How can a small protein grip a surface crowded with negative charge? This site on TsaE, a tRNA threonylcarbamoyladenosine biosynthesis protein from Bacteroidota, mixes water-loving carboxylates with a few nonpolar and aromatic side chains. All structures and outcomes here are computed from modelled interfaces, not measured.

Target sequence: MELIYSLETIAEIATRFWKLNEGFTVFAFHGEMGAGKTTLIHALCEAKGVKEVMGSPTFAIINEYGFKKGTSEAGKIFHIDLYRLQDEEEAIRAGVEDCLYSDHISLVEWPERAPGIFPDNTAHIYINVVNSSTRRLRIDRN

Starting binder: GKSVFDDPEFQKKIRSFIEMATNRTKIHIKRIQRLIESGEYTIEEILQEIIEFIQVMIKKFLALLQKLEDYTKEFIKKQLQ

Co-folded model of the target and the binder:
């Protein structure tokens, strides 16, 4: 499945993304540097209800955000960036495996740095630049 | 159903553990292969790595058993409400 979006439509696409992926908690984001992975991930977090200021986890490896549904606490999201890691063993030591098997949402950048760590029930998201204002995401869930 | 064994969340906990254990074993095998290929480690050092892996996996299995017990207690408690 493919979705086309821009910064103007990203919030609507983020809402559709969650409806399309209700059976998944682990999401692996593939794309070149500068393709907009972090931007999309922040929009996905906002669509779930994350209100706090969000940063990039490139150095921290894992950022954790809480979110609510209405006024009730609904869960948390782990935003994970594997860019600086070399293999699955480093990811395990950083706590990434624990996130992936926690039943909380994990949004993971640079999954190719630790491909063996992912559960089979992982949605793989491929982001491509269409032009300066437009991106295409492809969702692969097999 | 009324049995905890039919509960989707109970089954998911078991399935997730099996998947994690399978993936962790594959990662460990690649590590052992790299250690052998490096030529820098004795047989004893490699066997120690395998033993430590087994010890870690036993601890994780015991943690699963505790989770399943706790979940079962909550499942039964909710049925009595």
């Amino acid at each position: 499945m493919e979705l086309i979006y821009s910064l103007e439509t990203i919030a609507e696409i983020a809402t559709r993304f969650w409806k399309l992926n209700e059976g998944f908690t682990v999401f692996a984001f593939h794309g070149e540097m500068g393709a907009g992975k972090t931007t999309l991930i922040h929009a996905l977090c906002e669509a779930k209800g994350v209100k706090e200021v969000m940063g990039s986890p490139t150095f921290a490896i894992i950022n954790e955000y809480g979110f609510k549904k209405g006024t009730s606490e609904a869960g948390k999201i782990f935003h994970i960036d594997l860019y600086r890691l070399q293999d699955e063993e480093e990811a395990i030591r950083a706590g990434v495996e624990d996130c992936l098997y926690s039943d909380h949402i994990s949004l993971v950048e640079w999954p190719e740095r630790a491909p063996g760590i992912f559960p089979d029930n992982t949605a793989h998201i491929y982001i491509n630049v269409v032009n300066s204002s437009t991106r295409r995401l492809r969702i692969d869930r097999n | 159903g009324k049995s905890v064994f039919d509960d989707p969340e109970f089954q998911k906990k078991i399935r997730s553990f099996i998947e994690m254990a399978t993936n962790r074993t594959k990662i460990h095998i690649k590590r052992i292969q790299r250690l052998i290929e490096s030529g820098e480690y004795t047989i004893e050092e490699i066997l120690q790595e395998i033993i430590e892996f087994i010890q870690v996996m036993i601890k994780k299995f015991l943690a699963l058993l505790q989770k399943l017990e706790d979940y079962t207690k909550e499942f039964i408690k909710k049925q009595l409400q």

The 81-residue minibinder meets the site mainly through its first helix. Residues numbered above 81 below belong to the target, and the others to the binder. Each variant is made from the running best and compared with it.

## Variant 1

Problem: What does Asn23→Lys, in the first helix, do to the starting design?

Solution: The modelled interaction gets stronger. Asn23 hydrogen-bonds to target Tyr101 and the Phe118 backbone. Lysine gives up the Tyr101 bond, keeps the backbone bond, lies against Phe118 and Pro119, and forms a salt bridge with Asp120. Its reach and positive charge probably suit this loop. Lys23 is carried forward.

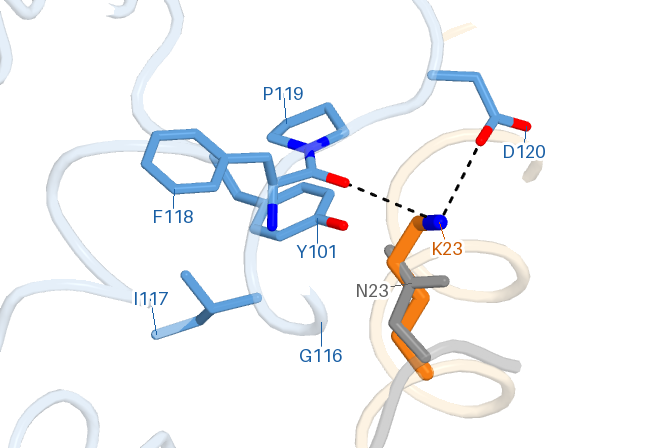
Asn23→Lys beside Tyr101 and Phe118 to Asp120, with the old side chain gray, the new orange and target residues blue. Each close-up shows one of several predicted models, with close polar atoms joined by dashes; the description keeps to bonds found in a majority of the models.

## Variant 2

Problem: How does Lys60→Glu, in the second helix, fare?

Solution: The modelled interaction becomes much weaker. Lys60 pairs with target Glu97 and Asp98, whereas the variant cannot be placed reliably. Reversing the charge likely turns attraction into repulsion.

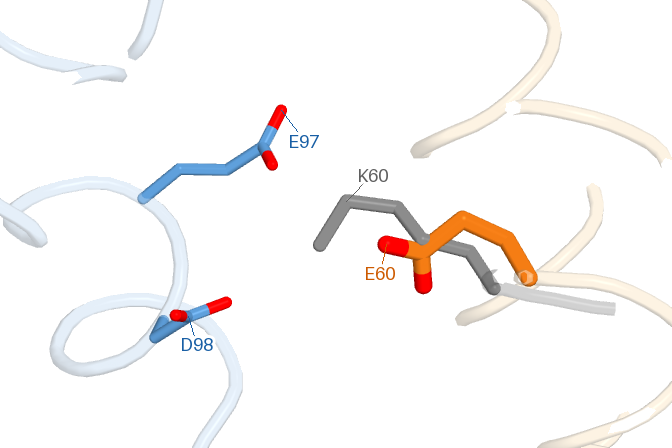
Lys60→Glu overlaid on the earlier pose, near target Glu97 and Asp98.

## Variant 3

Problem: What follows from Glu19→Met with Arg24→Thr, both in the first helix?

Solution: Together they weaken the modelled interaction. Met19 still touches target Pro119 and Asp120 but loses glutamate's Tyr101 contact and hydrogen bond to the Asp120 backbone. Thr24 hydrogen-bonds to Glu97, replacing arginine's salt bridge there and losing Ile92. Lys23 also loses its backbone bond, and like charges approach elsewhere, so blame cannot be assigned.

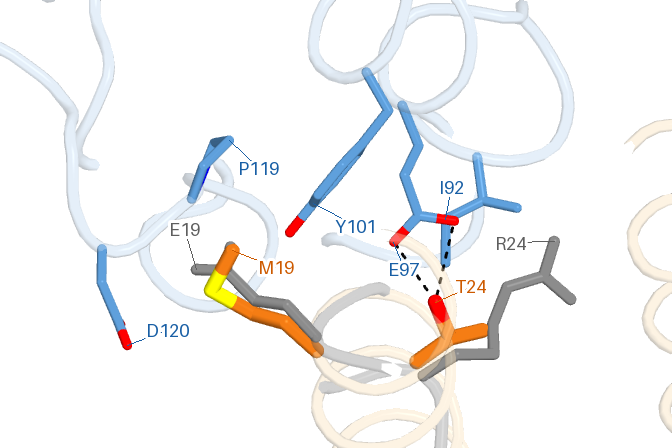
Glu19→Met and Arg24→Thr with target Ile92, Glu97, Tyr101, Pro119 and Asp120.

## Variant 4

Problem: What does Glu19→Ser do alone?

Solution: A much weaker modelled interaction results. Serine only grazes target Tyr101 and Asp120. It removes a negative charge near Asp120, but seems too short to reproduce glutamate's packing and backbone bond.

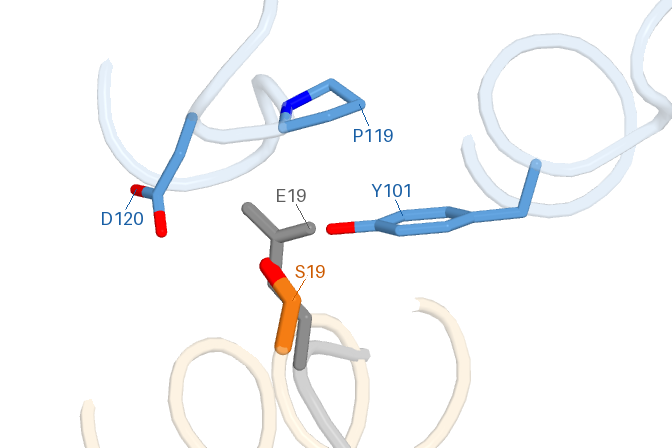
Glu19→Ser beside target Tyr101, Pro119 and Asp120.

## Variant 5

Problem: What is the effect of Lys23→Tyr?

Solution: The modelled interaction weakens sharply. No dependable pose emerges. Tyrosine cannot supply lysine's salt bridge to target Asp120, and its rigid ring may fit poorly against the loop.

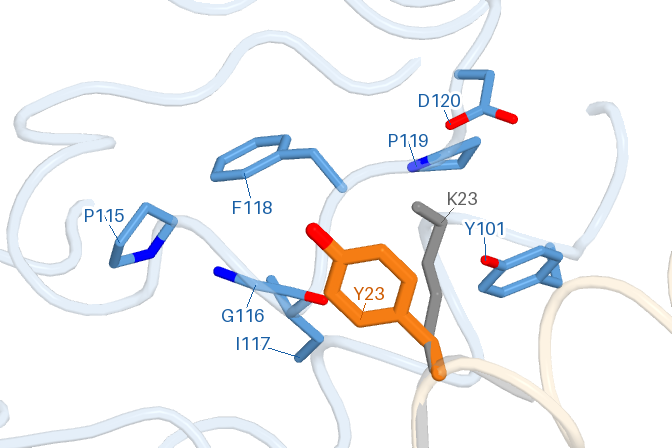
Lys23→Tyr on the earlier pose, beside target Phe118, Pro119 and Asp120.

## Variant 6

Problem: Further along the first helix, how do Ile27→Leu and Arg34→Val fare?

Solution: The pair makes the modelled interaction far weaker. Ile27 rests against target Glu88 and Arg34 pairs with Glu89, while the variant's placement is uncertain. Altered shape, lost charge or both could be responsible.

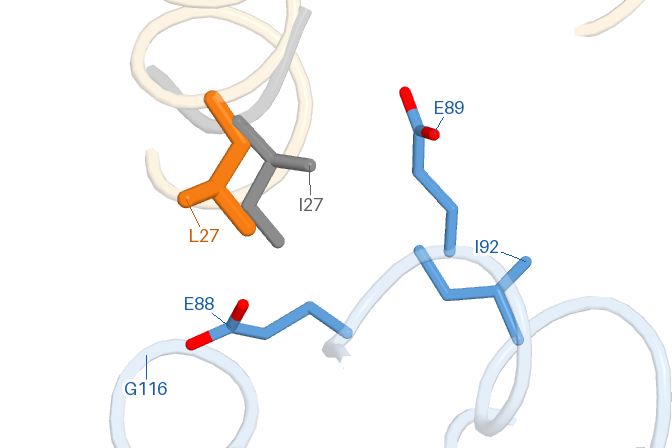
Ile27→Leu on the earlier pose, near target Glu88, Glu89 and Ile92.

## Variant 7

Problem: What happens with Met20→Tyr, in the middle of the first helix?

Solution: The modelled interaction gets much weaker. Flexible Met20 lies against target Glu97 and Tyr101. A broad ring may not fit there, though no trustworthy pose confirms this.

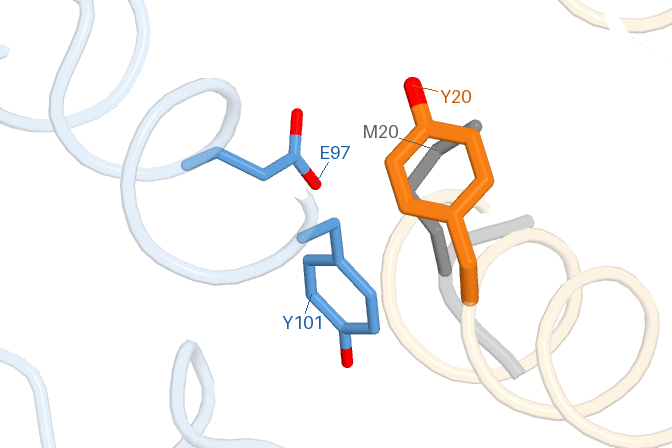
Met20→Tyr with target Glu97 and Tyr101.

## Variant 8

Problem: How does Glu19→Leu compare with the running best?

Solution: Its modelled interaction is far weaker, and its contacts are unresolved. Leucine offers nonpolar bulk, but its side chain cannot hydrogen-bond to the target's Asp120 backbone, which may explain the loss.

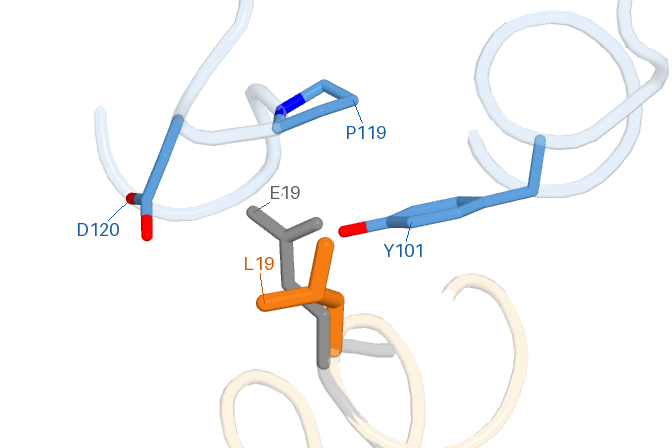
Glu19→Leu on the earlier pose, beside target Tyr101, Pro119 and Asp120.

## Variant 9

Problem: Where does Lys23→Gln lead?

Solution: It greatly weakens the modelled interaction, leaving no reliable pose. Glutamine can donate hydrogen bonds but is neutral. Asparagine, tyrosine and glutamine all trail lysine, suggesting that positive charge near target Asp120 matters.

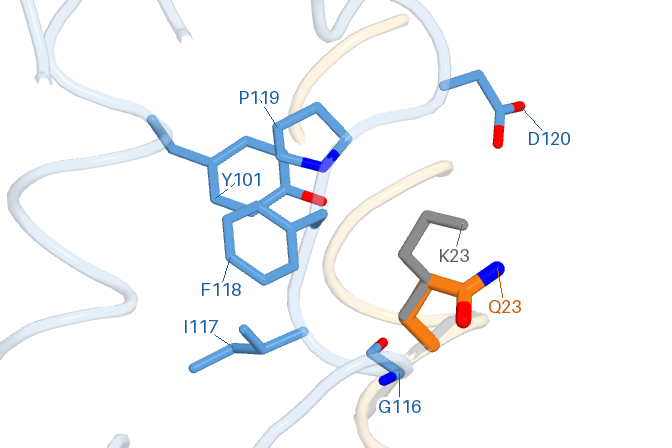
Lys23→Gln on the earlier pose, near target Phe118, Pro119 and Asp120.

## Variant 10

Problem: What comes of Lys12→His in the first helix with Glu69→Ala in the second?

Solution: The modelled interaction strengthens. His12 hydrogen-bonds to target Asp103 where lysine forms a salt bridge, and position 69 has no consistent target contact in either form. These contacts do not explain the gain, and neither replacement is tested alone. Both join the running best.

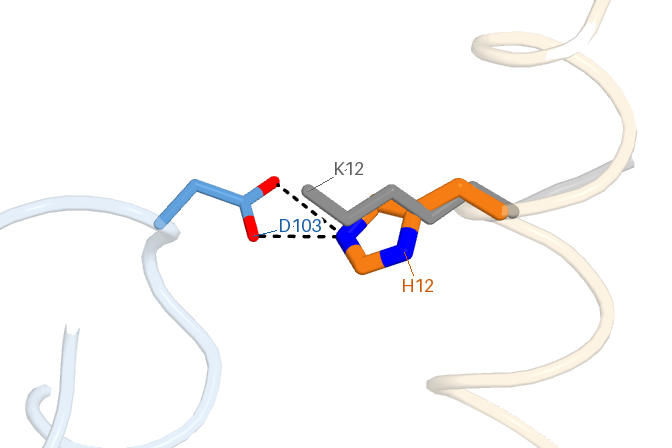
Lys12→His beside target Asp103.

## Variant 11

Problem: How do the first-helix replacements Ser16→Lys and Ile27→Trp fare?

Solution: The modelled interaction is much weaker. Lys16 leans on target Tyr101, which serine only brushes, and Trp27 reaches Glu89 as well as Glu88. However, binder Lys23 loses its packing against Phe118 and Pro119, as does Arg31 against Glu89. The added bulk may displace neighbouring contacts.

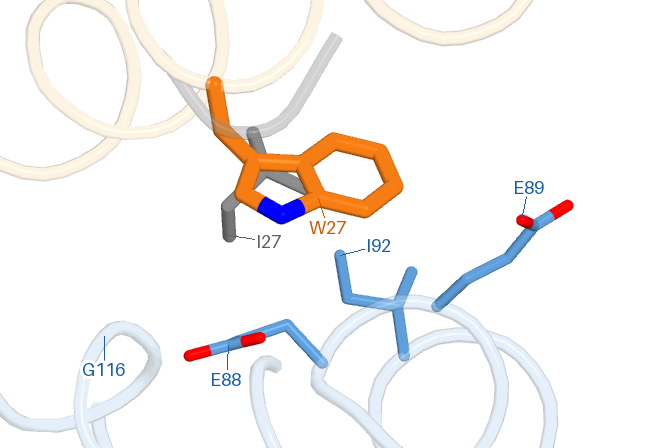
Ile27→Trp among target Glu88, Glu89, Ile92 and Gly116.

## Variant 12

Problem: What does Met20→Lys do?

Solution: It makes the modelled interaction far weaker, with no settled pose. Although target Glu97 is close, methionine's role is packing against it and Tyr101, and a charged tip may be costly to bury there.

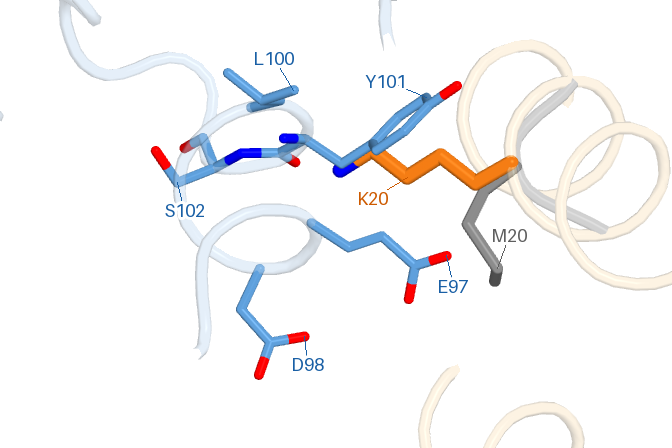
Met20→Lys on the earlier pose, near target Glu97, Asp98 and Tyr101.

## Variant 13

Problem: What is the result of Arg24→Lys?

Solution: The modelled interaction weakens greatly. Arg24 touches target Ile92 and pairs with Glu97, while lysine's contacts cannot be established. Since the charge is preserved, arginine's flat end or hydrogen-bond geometry probably matters.

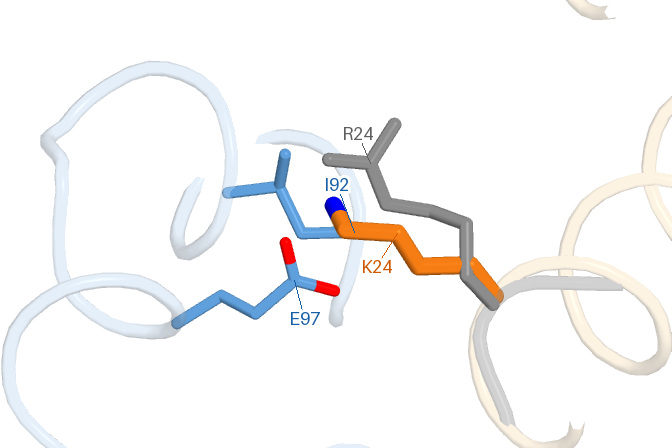
Arg24→Lys on the earlier pose, beside target Ile92 and Glu97.

## Variant 14

Problem: How does the charge reversal Glu19→Lys turn out?

Solution: The modelled interaction gets much weaker, and the pose is uncertain. Lysine might be expected to attract target Asp120, but glutamate's packing and backbone bond apparently count for more.

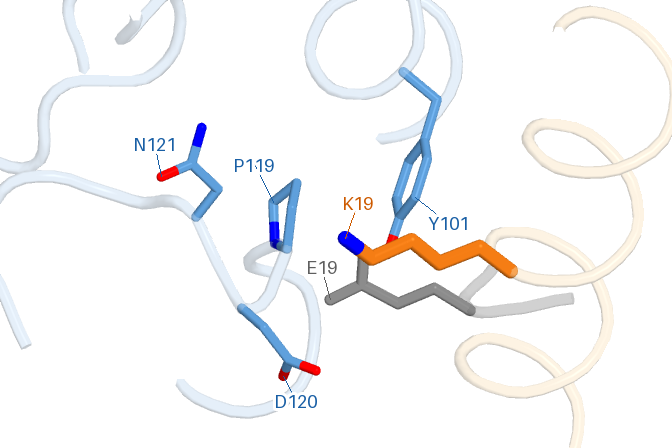
Glu19→Lys with target Tyr101, Pro119, Asp120 and Asn121.

## Variant 15

Problem: What happens when Met20→Ala accompanies Arg34→Lys?

Solution: The modelled interaction is about unchanged. Ala20 keeps contact with target Tyr101 but not Glu97. Arg34 by now only skims Glu89, and Lys34 makes no lasting contact. A small residue seems tolerable at position 20, at least in this pairing. Neither replacement is kept.

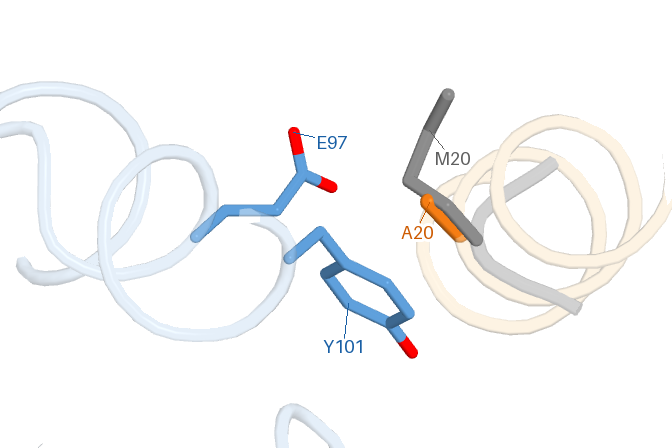
Met20→Ala beside target Glu97 and Tyr101.

## Variant 16

Problem: How does Met20→Ile fare?

Solution: The modelled interaction becomes far weaker. Isoleucine still touches target Glu97 and Tyr101, but binder Lys60 loses its salt bridge to Asp98. Branching near the backbone may shift how the helices sit.

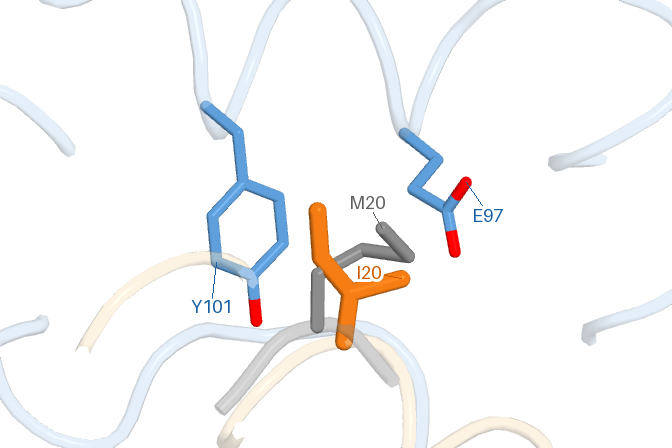
Met20→Ile with target Glu97 and Tyr101.

## Variant 17

Problem: What follows from Arg24→His?

Solution: A stronger modelled interaction follows. Histidine keeps the contact with target Ile92 and trades the Glu97 salt bridge for packing and a hydrogen bond. Binder Ile27 now reaches Ile92 too. A compact, flat, polar ring may allow a closer fit. His24 enters the running best.

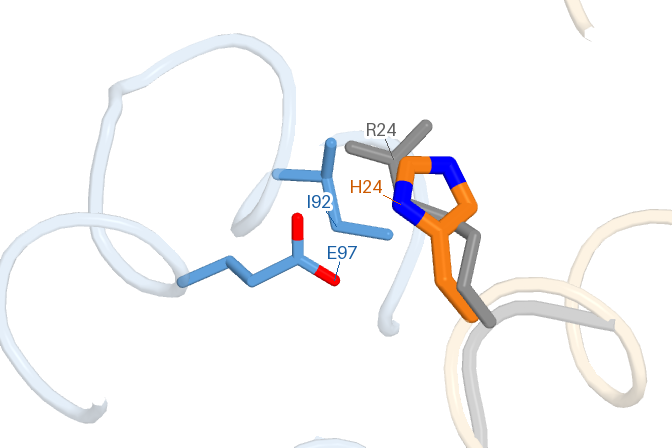
Arg24→His beside target Ile92 and Glu97.

## Variant 18

Problem: What does Ser16→Leu do?

Solution: The modelled interaction stays roughly level. Leucine rests against target Tyr101, which serine hardly reaches, but the extra contact brings no evident benefit. Ser16 stays.

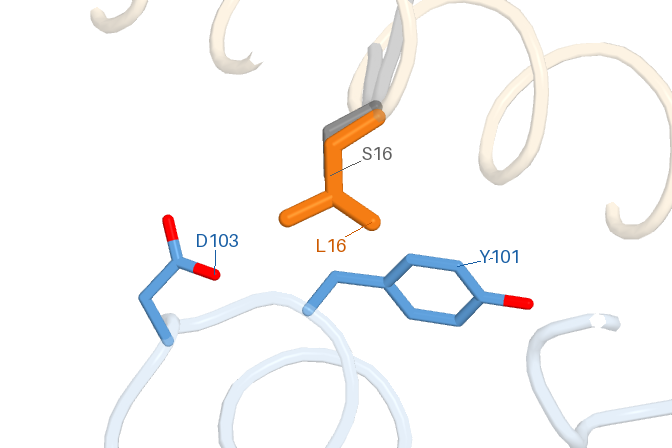
Ser16→Leu near target Tyr101 and Asp103.

## Variant 19

Problem: What is the effect of Arg31→Gly with Arg34→His, late in the first helix?

Solution: The modelled interaction gets much weaker, and the variant lacks a credible pose. Arg31 lies against target Glu89, despite the like charge of nearby Arg93, while Arg34 only grazes Asp87. Glycine removes that packing side chain and may loosen the helix, but the two replacements cannot be separated.

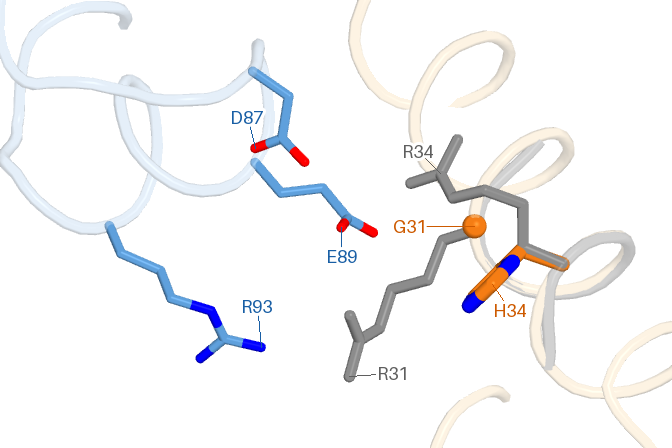
Arg31→Gly and Arg34→His on the earlier pose, near target Asp87, Glu89 and Arg93.

## What this target wants

The overall best is variant 17, carrying Lys12→His, Asn23→Lys, Arg24→His and Glu69→Ala. Its interface is confidently predicted, and its modelled interaction is far stronger than the starting design's.

Final binder: GKSVFDDPEFQHKIRSFIEMATKHTKIHIKRIQRLIESGEYTIEEILQEIIEFIQVMIKKFLALLQKLADYTKEFIKKQLQ

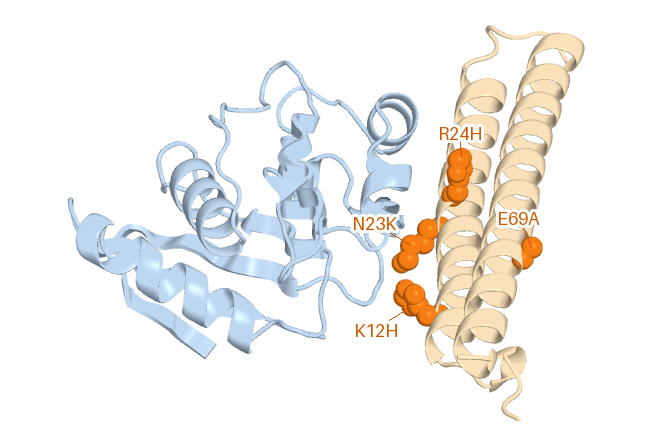
The final complex, with the target pale blue, the binder pale orange and side chains that differ from the start as orange spheres.

The predictions favor positive charge at particular binder positions: Lys23 beside target Asp120, and Lys60 beside Glu97 and Asp98. Elsewhere they favor shape and hydrogen bonding, with Glu19 against the Pro119 and Asp120 loop, His24 against Ile92 and Glu97, and flexible Met20 against Tyr101. Ile27 and Arg31 add packing around Glu88 and Glu89, and His12 bonds to Asp103, though these three are tested only in paired replacements.

The predictions disfavor an acid at position 60, the neutral residues tried at 23, aromatic, branched or charged side chains at 20, and every replacement tried for Glu19. Even on this acidic surface, lysine at 19, 20 or 24 weakens the modelled interaction, so charge appears to help only where the side chain also fits.